# Reshaping a nanobody against FlaF, round by round

A lone phenylalanine is the only aromatic residue in this site on the flagellar biosynthesis regulator FlaF. Around it lies a mostly helical surface that mixes nonpolar side chains with acids and bases. The binder is a nanobody, numbered sequentially along its chain rather than by an antibody scheme. Every structure and outcome here is a computed prediction, and none comes from an assay.

Target sequence: MSEALLSAQASTPVQPGASAPRPAGVNAYARRRSAKQQEAEVFARATRSLREAMGTDPAPMAVARAVADNRRLWDAVNIAVMDPTNQLPRELRAQIASIARAVLRECGEEKPDLSFIADMNEQVAGGLWS

Starting nanobody: EVQLVESGGGLVQPGGSLRLSCTTSTSLSNVELMGWYRQAPGKQRELVASITRRGRTDYADSMKGRFTISRDNARNTVFLEMNNLTTEDTAVYYCNALVDLRGRGPSDYWGQGTQVTVSS

Predicted starting complex, target first:
Amino acid sequence: MSEALLSAQASTPVQPGASAPRPAGVNAYARRRSAKQQEAEVFARATRSLREAMGTDPAPMAVARAVADNRRLWDAVNIAVMDPTNQLPRELRAQIASIARAVLRECGEEKPDLSFIADMNEQVAGGLWS
Amino acid sequence: EVQLVESGGGLVQPGGSLRLSCTTSTSLSNVELMGWYRQAPGKQRELVASITRRGRTDYADSMKGRFTISRDNARNTVFLEMNNLTTEDTAVYYCNALVDLRGRGPSDYWGQGTQVTVSS
């Protein structure tokens, strides 16, 4: 998984995900687990933002902010899965790219389907960590 | 468990047309995203077209203008109309659905695939 997802939530650039095989050992396991946990947290925050925008008495501009946050996240996801050095299986990359295109199209609509975007976040987060 | 059944594949001459169908065992109102994918021998599986629950469509660049995805909620069926077929369209075509039962988040389902062969 590319570090690009962390950049979308932290507003800090993340290096492209190309890398040599990691050394075996405790440090390799810790790094891999921490990255997966961070990716899950990024999707969870983006999903919560959408759910709050759909709730009762949302803050002003809550919908626009949630959509912008999710556009940034899914732009990063799309870039990551299109990177030829991405180590995910080809079928999974194709599925994630398809979801990213659908989400990004929805983010550009005048009245975006927020529940659809949240559901897609949950599908990808669940598939990446399971 | 949700089942997807593809149909409509077969042998066709270049320039011909086919209509693929994917029928789900659940109401399409439960389906967040339907997609058609294809895999030619020796190549990666690739997205052909997708359609959301609100009917928004997307197409891979190489299929635009020739292929049309649509859904028929009454028949729980999503169609792929393929026109102006060439030998490069020869592949196994797979239907994929992201289905959300009871609002607990979507689950992923695939059909077994249907063969499309374009040959003289």
């Amino acid at each position: 998984m590319s570090e690009a997802l962390l950049s979308a939530q932290a507003s800090t650039p993340v290096q492209p995900g190309a890398s040599a095989p990691r050394p075996a050992g405790v440090n390799a396991y810790a790094r891999r687990r921490s990255a997966k946990q961070q990716e899950a947290e990024v999707f969870a925050r983006a999903t919560r933002s959408l759910r709050e925008a759909m709730g009762t008495d949302p803050a002003p501009m809550a919908v626009a902010r949630a959509v912008a946050d999710n556009r940034r996240l899914w732009d990063a996801v799309n870039i990551a899965v299109m990177d030829p050095t991405n180590q995910l299986p080809r079928e999974l990359r194709a599925q994630i790219a398809s979801i990213a295109r659908a989400v990004l199209r929805e983010c550009g609509e005048e009245k975006p389907d927020l529940s659809f975007i949240a559901d897609m976040n949950e599908q990808v987060a669940g598939g990446l960590w399971s | 468990e949700v089942q997807l059944v593809e149909s409509g594949g077969g042998l066709v001459q270049p320039g011909g047309s086919l209509r693929l169908s994917c029928t789900t065992s659940t109401s399409l109102s439960n389906v967040e995203l339907m997609g058609w994918y294809r895999q030619a021998p020796g190549k990666q599986r690739e997205l052909v077209a997708s359609i959301t629950r609100r009917g928004r469509t997307d197409y891979a660049d190489s299929m635009k203008g020739r292929f049309t995805i649509s859904r028929d909620n009454a028949r729980n069926t999503v169609f792929l109309e393929m026109n102006n077929l060439t030998t490069e369209d020869t592949a196994v075509y797979y239907c994929n659905a992201l289905v959300d039962l009871r609002g607990r988040g979507p689950s992923d389902y695939w059909g077994q695939g249907t063969q499309v062969t374009v040959s003289s």

Each round changes the working design, meaning the best nanobody so far, and is compared with it.

## Round 1: Y59R

Binder Y59, in CDR2, hydrogen-bonds through its backbone to target R101. Checked in silico, Y59R looks like a downgrade and is dropped. R59 keeps the backbone bond, so the contacts do not explain the loss.

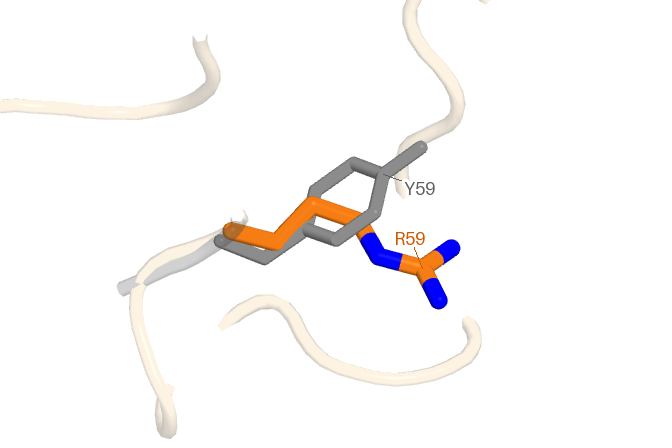
Y59R, with the old side chain gray and the new one orange; target residues are blue in the close-ups, but none is near enough to appear here. The close-ups each come from a single predicted structure, whose polar contacts are dashed; the text follows the consensus of the predictions, so the two can differ.

## Round 2: L33P, L98N and G105T

Binder L33 in CDR1 rests against target I99 and A102. In CDR3, L98 meets target I99, M120 and Q123, while G105 grazes target E122.

Following these changes, the complex is predicted to be far less stable, with no reliable pose, and they are discarded. Losing both leucines may strip the cover from the target's nonpolar patch, though no single change can be blamed.

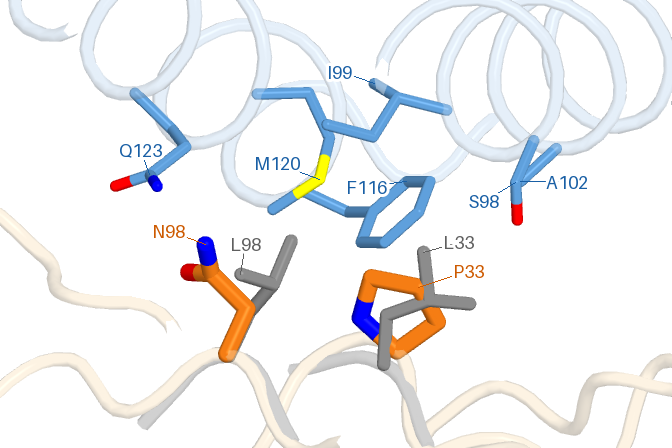
L33P and L98N laid onto the earlier pose, near target I99, A102 and M120.

## Round 3: S50E and Y59H

Both positions are in CDR2, where S50 brushes target S98 and Y59 makes its backbone bond to target R101.

When binding is assessed, the variant is predicted to hold far more weakly than the working design, which stays. Its placement is uncertain. Glutamate may be too large and too charged for the serine's space, but Y59H could also contribute.

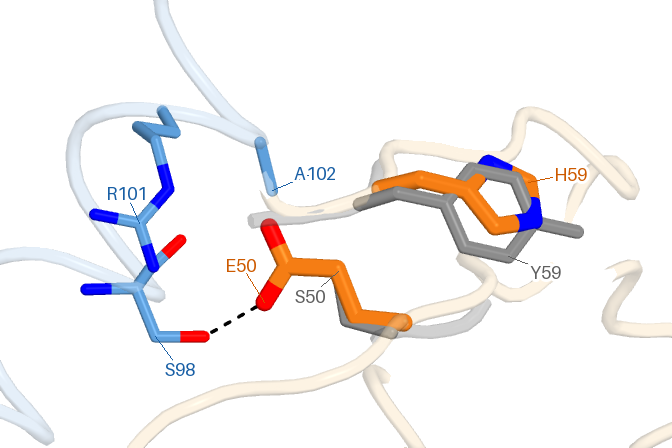
S50E and Y59H with target S98, R101 and A102.

## Round 4: T52L, R54H and G105K

In CDR2, T52 touches target F116, and R54 lies against target D113 while hydrogen-bonding to the backbone of target K111. Binder G105 sits at the edge of target E122.

This trio sharply weakens predicted affinity and is set aside. No dependable pose emerges. Histidine lacks arginine's reach and steady charge, which is one possible cause among the three changes.

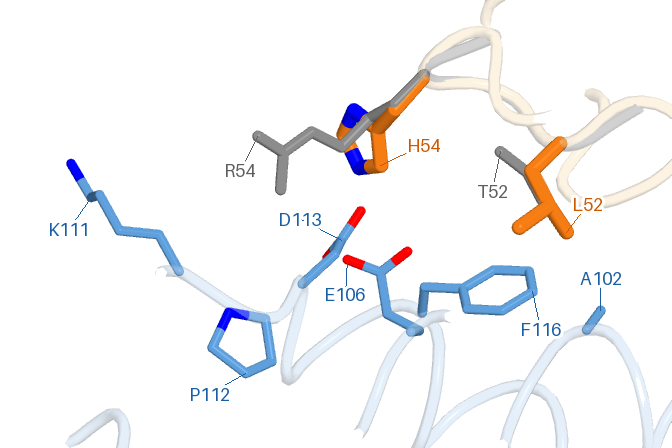
T52L and R54H laid onto the earlier pose, near target K111, D113 and F116.

## Round 5: R54I

Here binder R54, with its contacts to target K111 and D113, changes alone. In silico, R54I looks like a major downgrade and is rejected.

The model cannot place the variant with confidence. Isoleucine's side chain offers neither hydrogen bonds nor positive charge, and this acidic edge of the target probably calls for them.

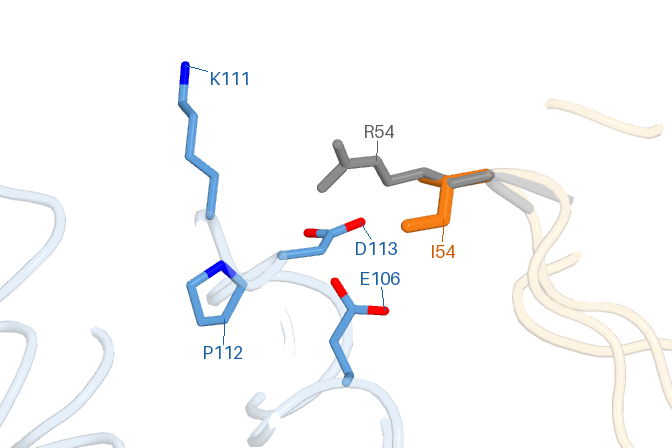
R54I laid onto the earlier pose, near target E106, K111 and D113.

## Round 6: E32L, T57G and D100Q

Binder E32 in CDR1 lies against target F116, D119 and M120. Both it and D100 in CDR3 put negative charge near target D119. T57 in CDR2 just reaches target R105.

After these changes, the modelled complex is much less stable, so the working design stands. L32 meets target D119, M120 and Q123 but not F116, G57 makes a backbone hydrogen bond to target R105, and Q100 skims target Q123. Elsewhere, binder D108 loses its hydrogen bond to target Q95. Such losses, or glycine's extra flexibility, may outweigh the relief of charge repulsion.

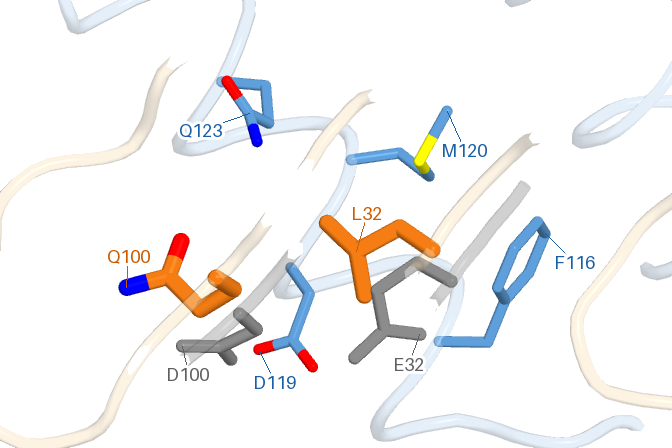
E32L and D100Q with target F116, D119, M120 and Q123.

## Round 7: R56D

Binder R56, in CDR2, forms salt bridges with target E106 and E109. The R56D variant is expected to bind far more weakly and is not kept.

It has no credible pose. Aspartate would set a negative charge beside two glutamates, probably turning attraction into repulsion.

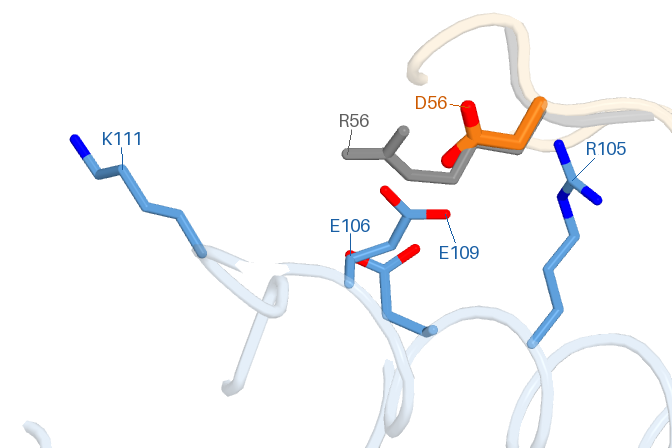
R56D laid onto the earlier pose, near target R105, E106 and E109.

## Round 8: R56Y

The same arginine, paired with target E106 and E109, now becomes tyrosine. R56Y improves predicted affinity and enters the working design.

Y56 lies along target R105 and E109 and hydrogen-bonds to E109. The pose shifts: binder L33 trades target I99 and A102 for M120, and framework Y37 gains a hydrogen bond to target Q95. A neutral ring with a hydroxyl may suit this spot because it can accommodate both a basic and an acidic neighbor.

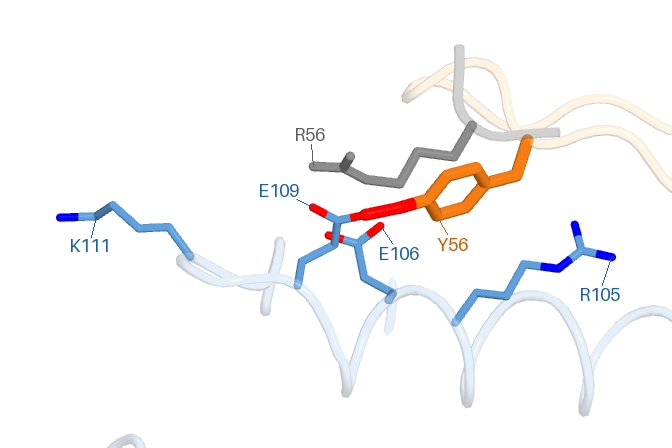
R56Y with target R105, E106, E109 and K111.

## Round 9: E32Y and R104G

Binder E32 now touches target F116 and D119, with its charge near both D113 and D119. R104 in CDR3 has no lasting target contact.

Tested computationally, the pair looks like a downgrade and is left behind. Y32 covers target F116, D119 and M120 and hydrogen-bonds to D119, while G104 makes no steady contact. Binder Y37 loses its bond to target Q95. The tyrosine's contacts look favorable, so a looser CDR3 or the lost positive charge may be responsible, but neither change is tested alone.

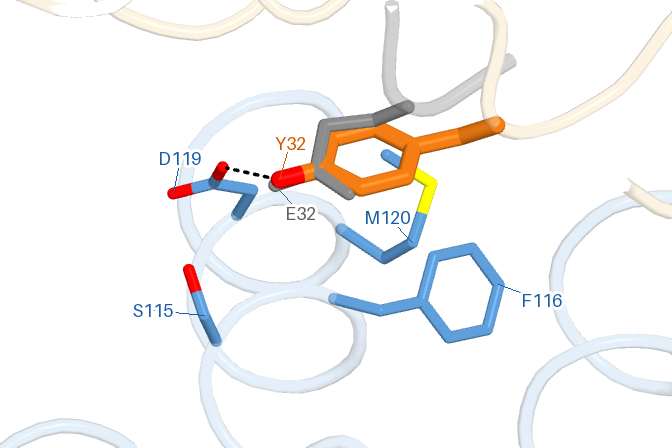
E32Y with target F116, D119 and M120.

## Round 10: E32Q, L98R and P106Y

Binder E32 sits by target F116 and D119, and L98 against target M120 and Q123. P106 in CDR3 contacts target D119, E122 and Q123.

With these changes, the complex is computed to be less stable, and they are dropped. The pose moves, leaving Q32 on target M120 and Q123, Y106 on target G127, and R98 only glancing off residues such as target Q95 and L128. Arginine may be a poor substitute for leucine beside the target's methionine.

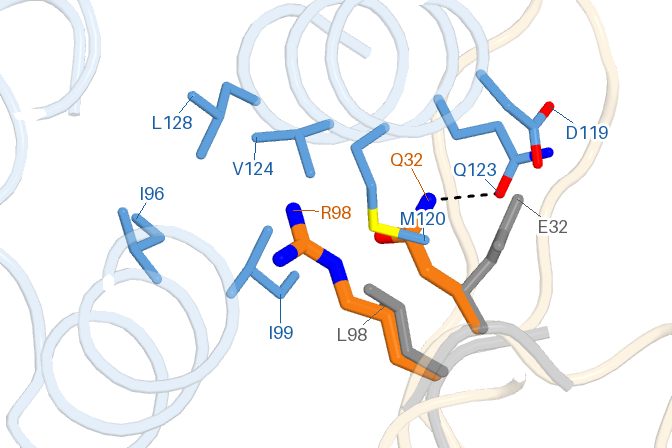
E32Q and L98R, with the old binder laid onto the new pose, near target I99, M120 and Q123.

## Round 11: L98F and G105Q

Binder L98 contacts target M120 and Q123, and G105 lightly touches target D119 and E122. Binding of this variant is predicted to be much weaker, so the working design is unchanged.

No trustworthy pose is found. Phenylalanine preserves the nonpolar character, but both replacements add bulk, and either could crowd the interface.

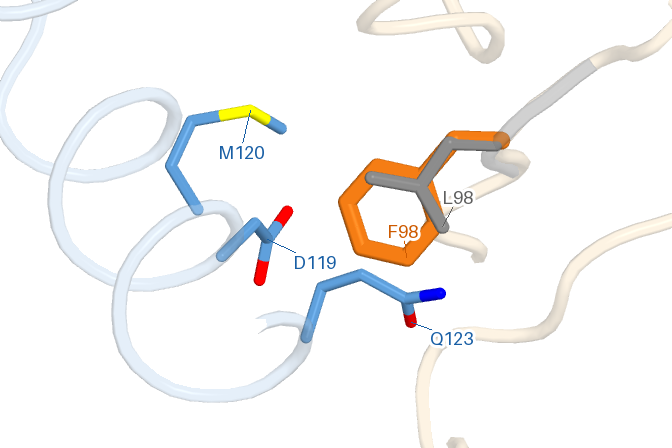
L98F laid onto the earlier pose, near target D119, M120 and Q123.

## Round 12: G105Y

Binder G105, on the fringe of target D119 and E122, now changes by itself. G105Y greatly weakens predicted affinity and is discarded.

The variant's position on the target is unresolved. Glycine may allow a tight approach or a backbone turn that other residues resist. That would also fit the variants carrying threonine, lysine or glutamine here.

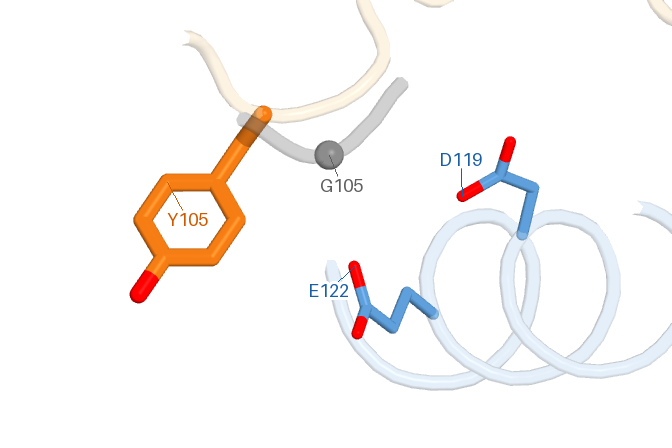
G105Y laid onto the earlier pose, near target D119 and E122.

## Round 13: R53Y and R54S

In CDR2, R53 forms a salt bridge with target D113. In the current pose, binder R54 pairs with target E106 and E109 and still bonds to the backbone of target K111.

Checked in silico, this looks like a steep downgrade and goes no further. The model settles on no convincing pose, plausibly because neither replacement can supply the positive charge that matched this acidic cluster.

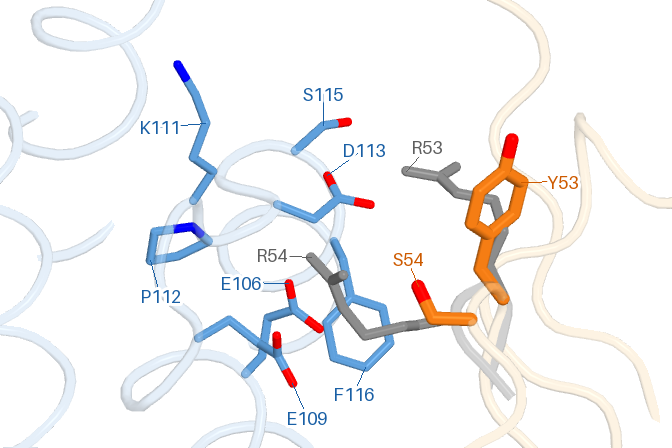
R53Y and R54S laid onto the earlier pose, near target E106, E109, K111 and D113.

## Round 14: E32Y, P106L and D108W

Binder E32 touches target F116 and D119, and P106 meets target D119, E122 and Q123. D108 in CDR3 makes only faint contact with target Q123.

Following these changes, the complex is predicted to be more stable, and all three join the working design. In a shifted pose, Y32 covers target F116, D119 and M120 and hydrogen-bonds to D119. L106 meets target D119, M120 and Q123, and W108 lies across target Q95 and I99. Binder L33 returns to target I99, and framework R45 gains a salt bridge with target E91.

Broader cover of the nonpolar patch and less negative charge probably help. E32Y also appeared in the setback of round 9, so the credit belongs to the combination.

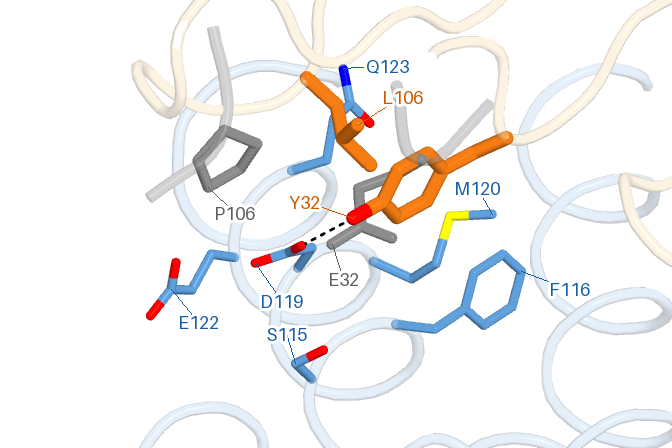
E32Y and P106L with target F116, D119, M120 and Q123.

## Round 15: D100R and S107V

Binder D100 still holds a negative charge near target D119, while S107 in CDR3 has no consistent target contact. The variant is predicted to bind more strongly than the working design, and both changes are carried forward.

R100 forms a salt bridge with target D119, and V107 remains without a steady partner. Turning repulsion into attraction is the likeliest explanation, although valine could influence the loop's shape.

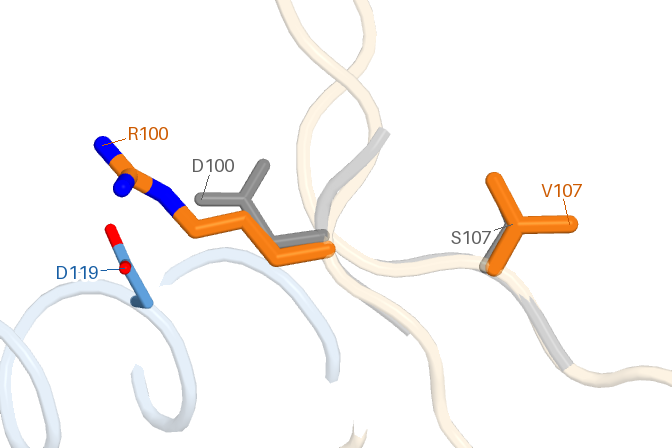
D100R and S107V with target D119.

## Round 16: R54N, Y56E and L106S

Binder R54 pairs with target E106 and E109, Y56 lies on target R105 and bonds to E109, and L106 meets target D119, M120 and Q123.

This set strongly reduces predicted affinity and is not adopted. N54 scarcely reaches target E106, E56 forms a salt bridge with target R105, and S106 hydrogen-bonds to target Q123. Binder R100 loses its bridge to target D119. The new polar contacts apparently cannot repay the lost arginine pairings and nonpolar cover.

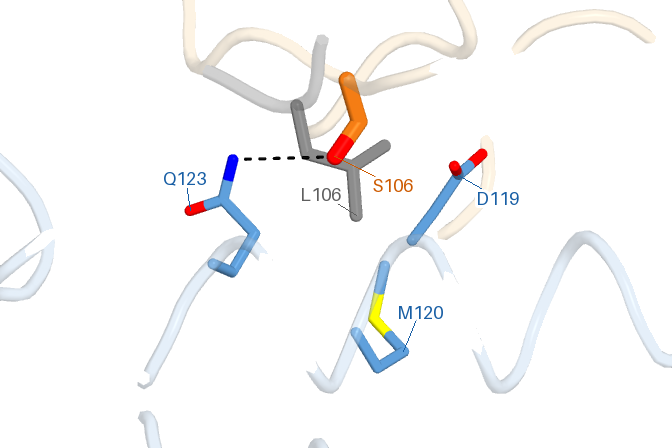
L106S with target D119, M120 and Q123.

## What FlaF wants from a binder

The best design is the one from round 15, carrying E32Y, R56Y, D100R, P106L, S107V and D108W. It is predicted to bind far better than the starting nanobody, with a confidently modelled interface.

Final nanobody: EVQLVESGGGLVQPGGSLRLSCTTSTSLSNVYLMGWYRQAPGKQRELVASITRRGYTDYADSMKGRFTISRDNARNTVFLEMNNLTTEDTAVYYCNALVRLRGRGLVWYWGQGTQVTVSS

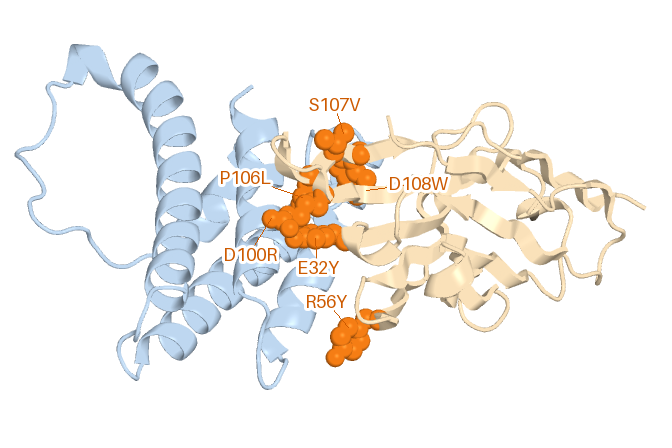
The whole final complex, with the target pale blue, the binder pale orange and the side chains that differ from the start as orange spheres.

The predictions favor nonpolar and aromatic cover over target I99, F116 and M120, supplied by binder Y32, L33, L98, L106 and W108. Support for these positions comes from contacts and combined changes rather than single substitutions.

Around that patch, they favor arginines facing the target's acids: binder R53 with D113, R54 with E106 and E109, and R100 with D119. At binder position 56, between target R105 and E109, tyrosine is preferred to arginine. Binder D58 pairs with target R105, while framework R45 and E46 pair with target E91 and R90.

The predictions disfavor replacing binder R54, Y59 or G105, and placing an acid at position 56. Every variant that replaces binder L98 also fares worse, though always alongside other changes. Finally, a new salt bridge or hydrogen bond does not by itself signal better predicted binding, so weigh it against what the rest of the interface gives up.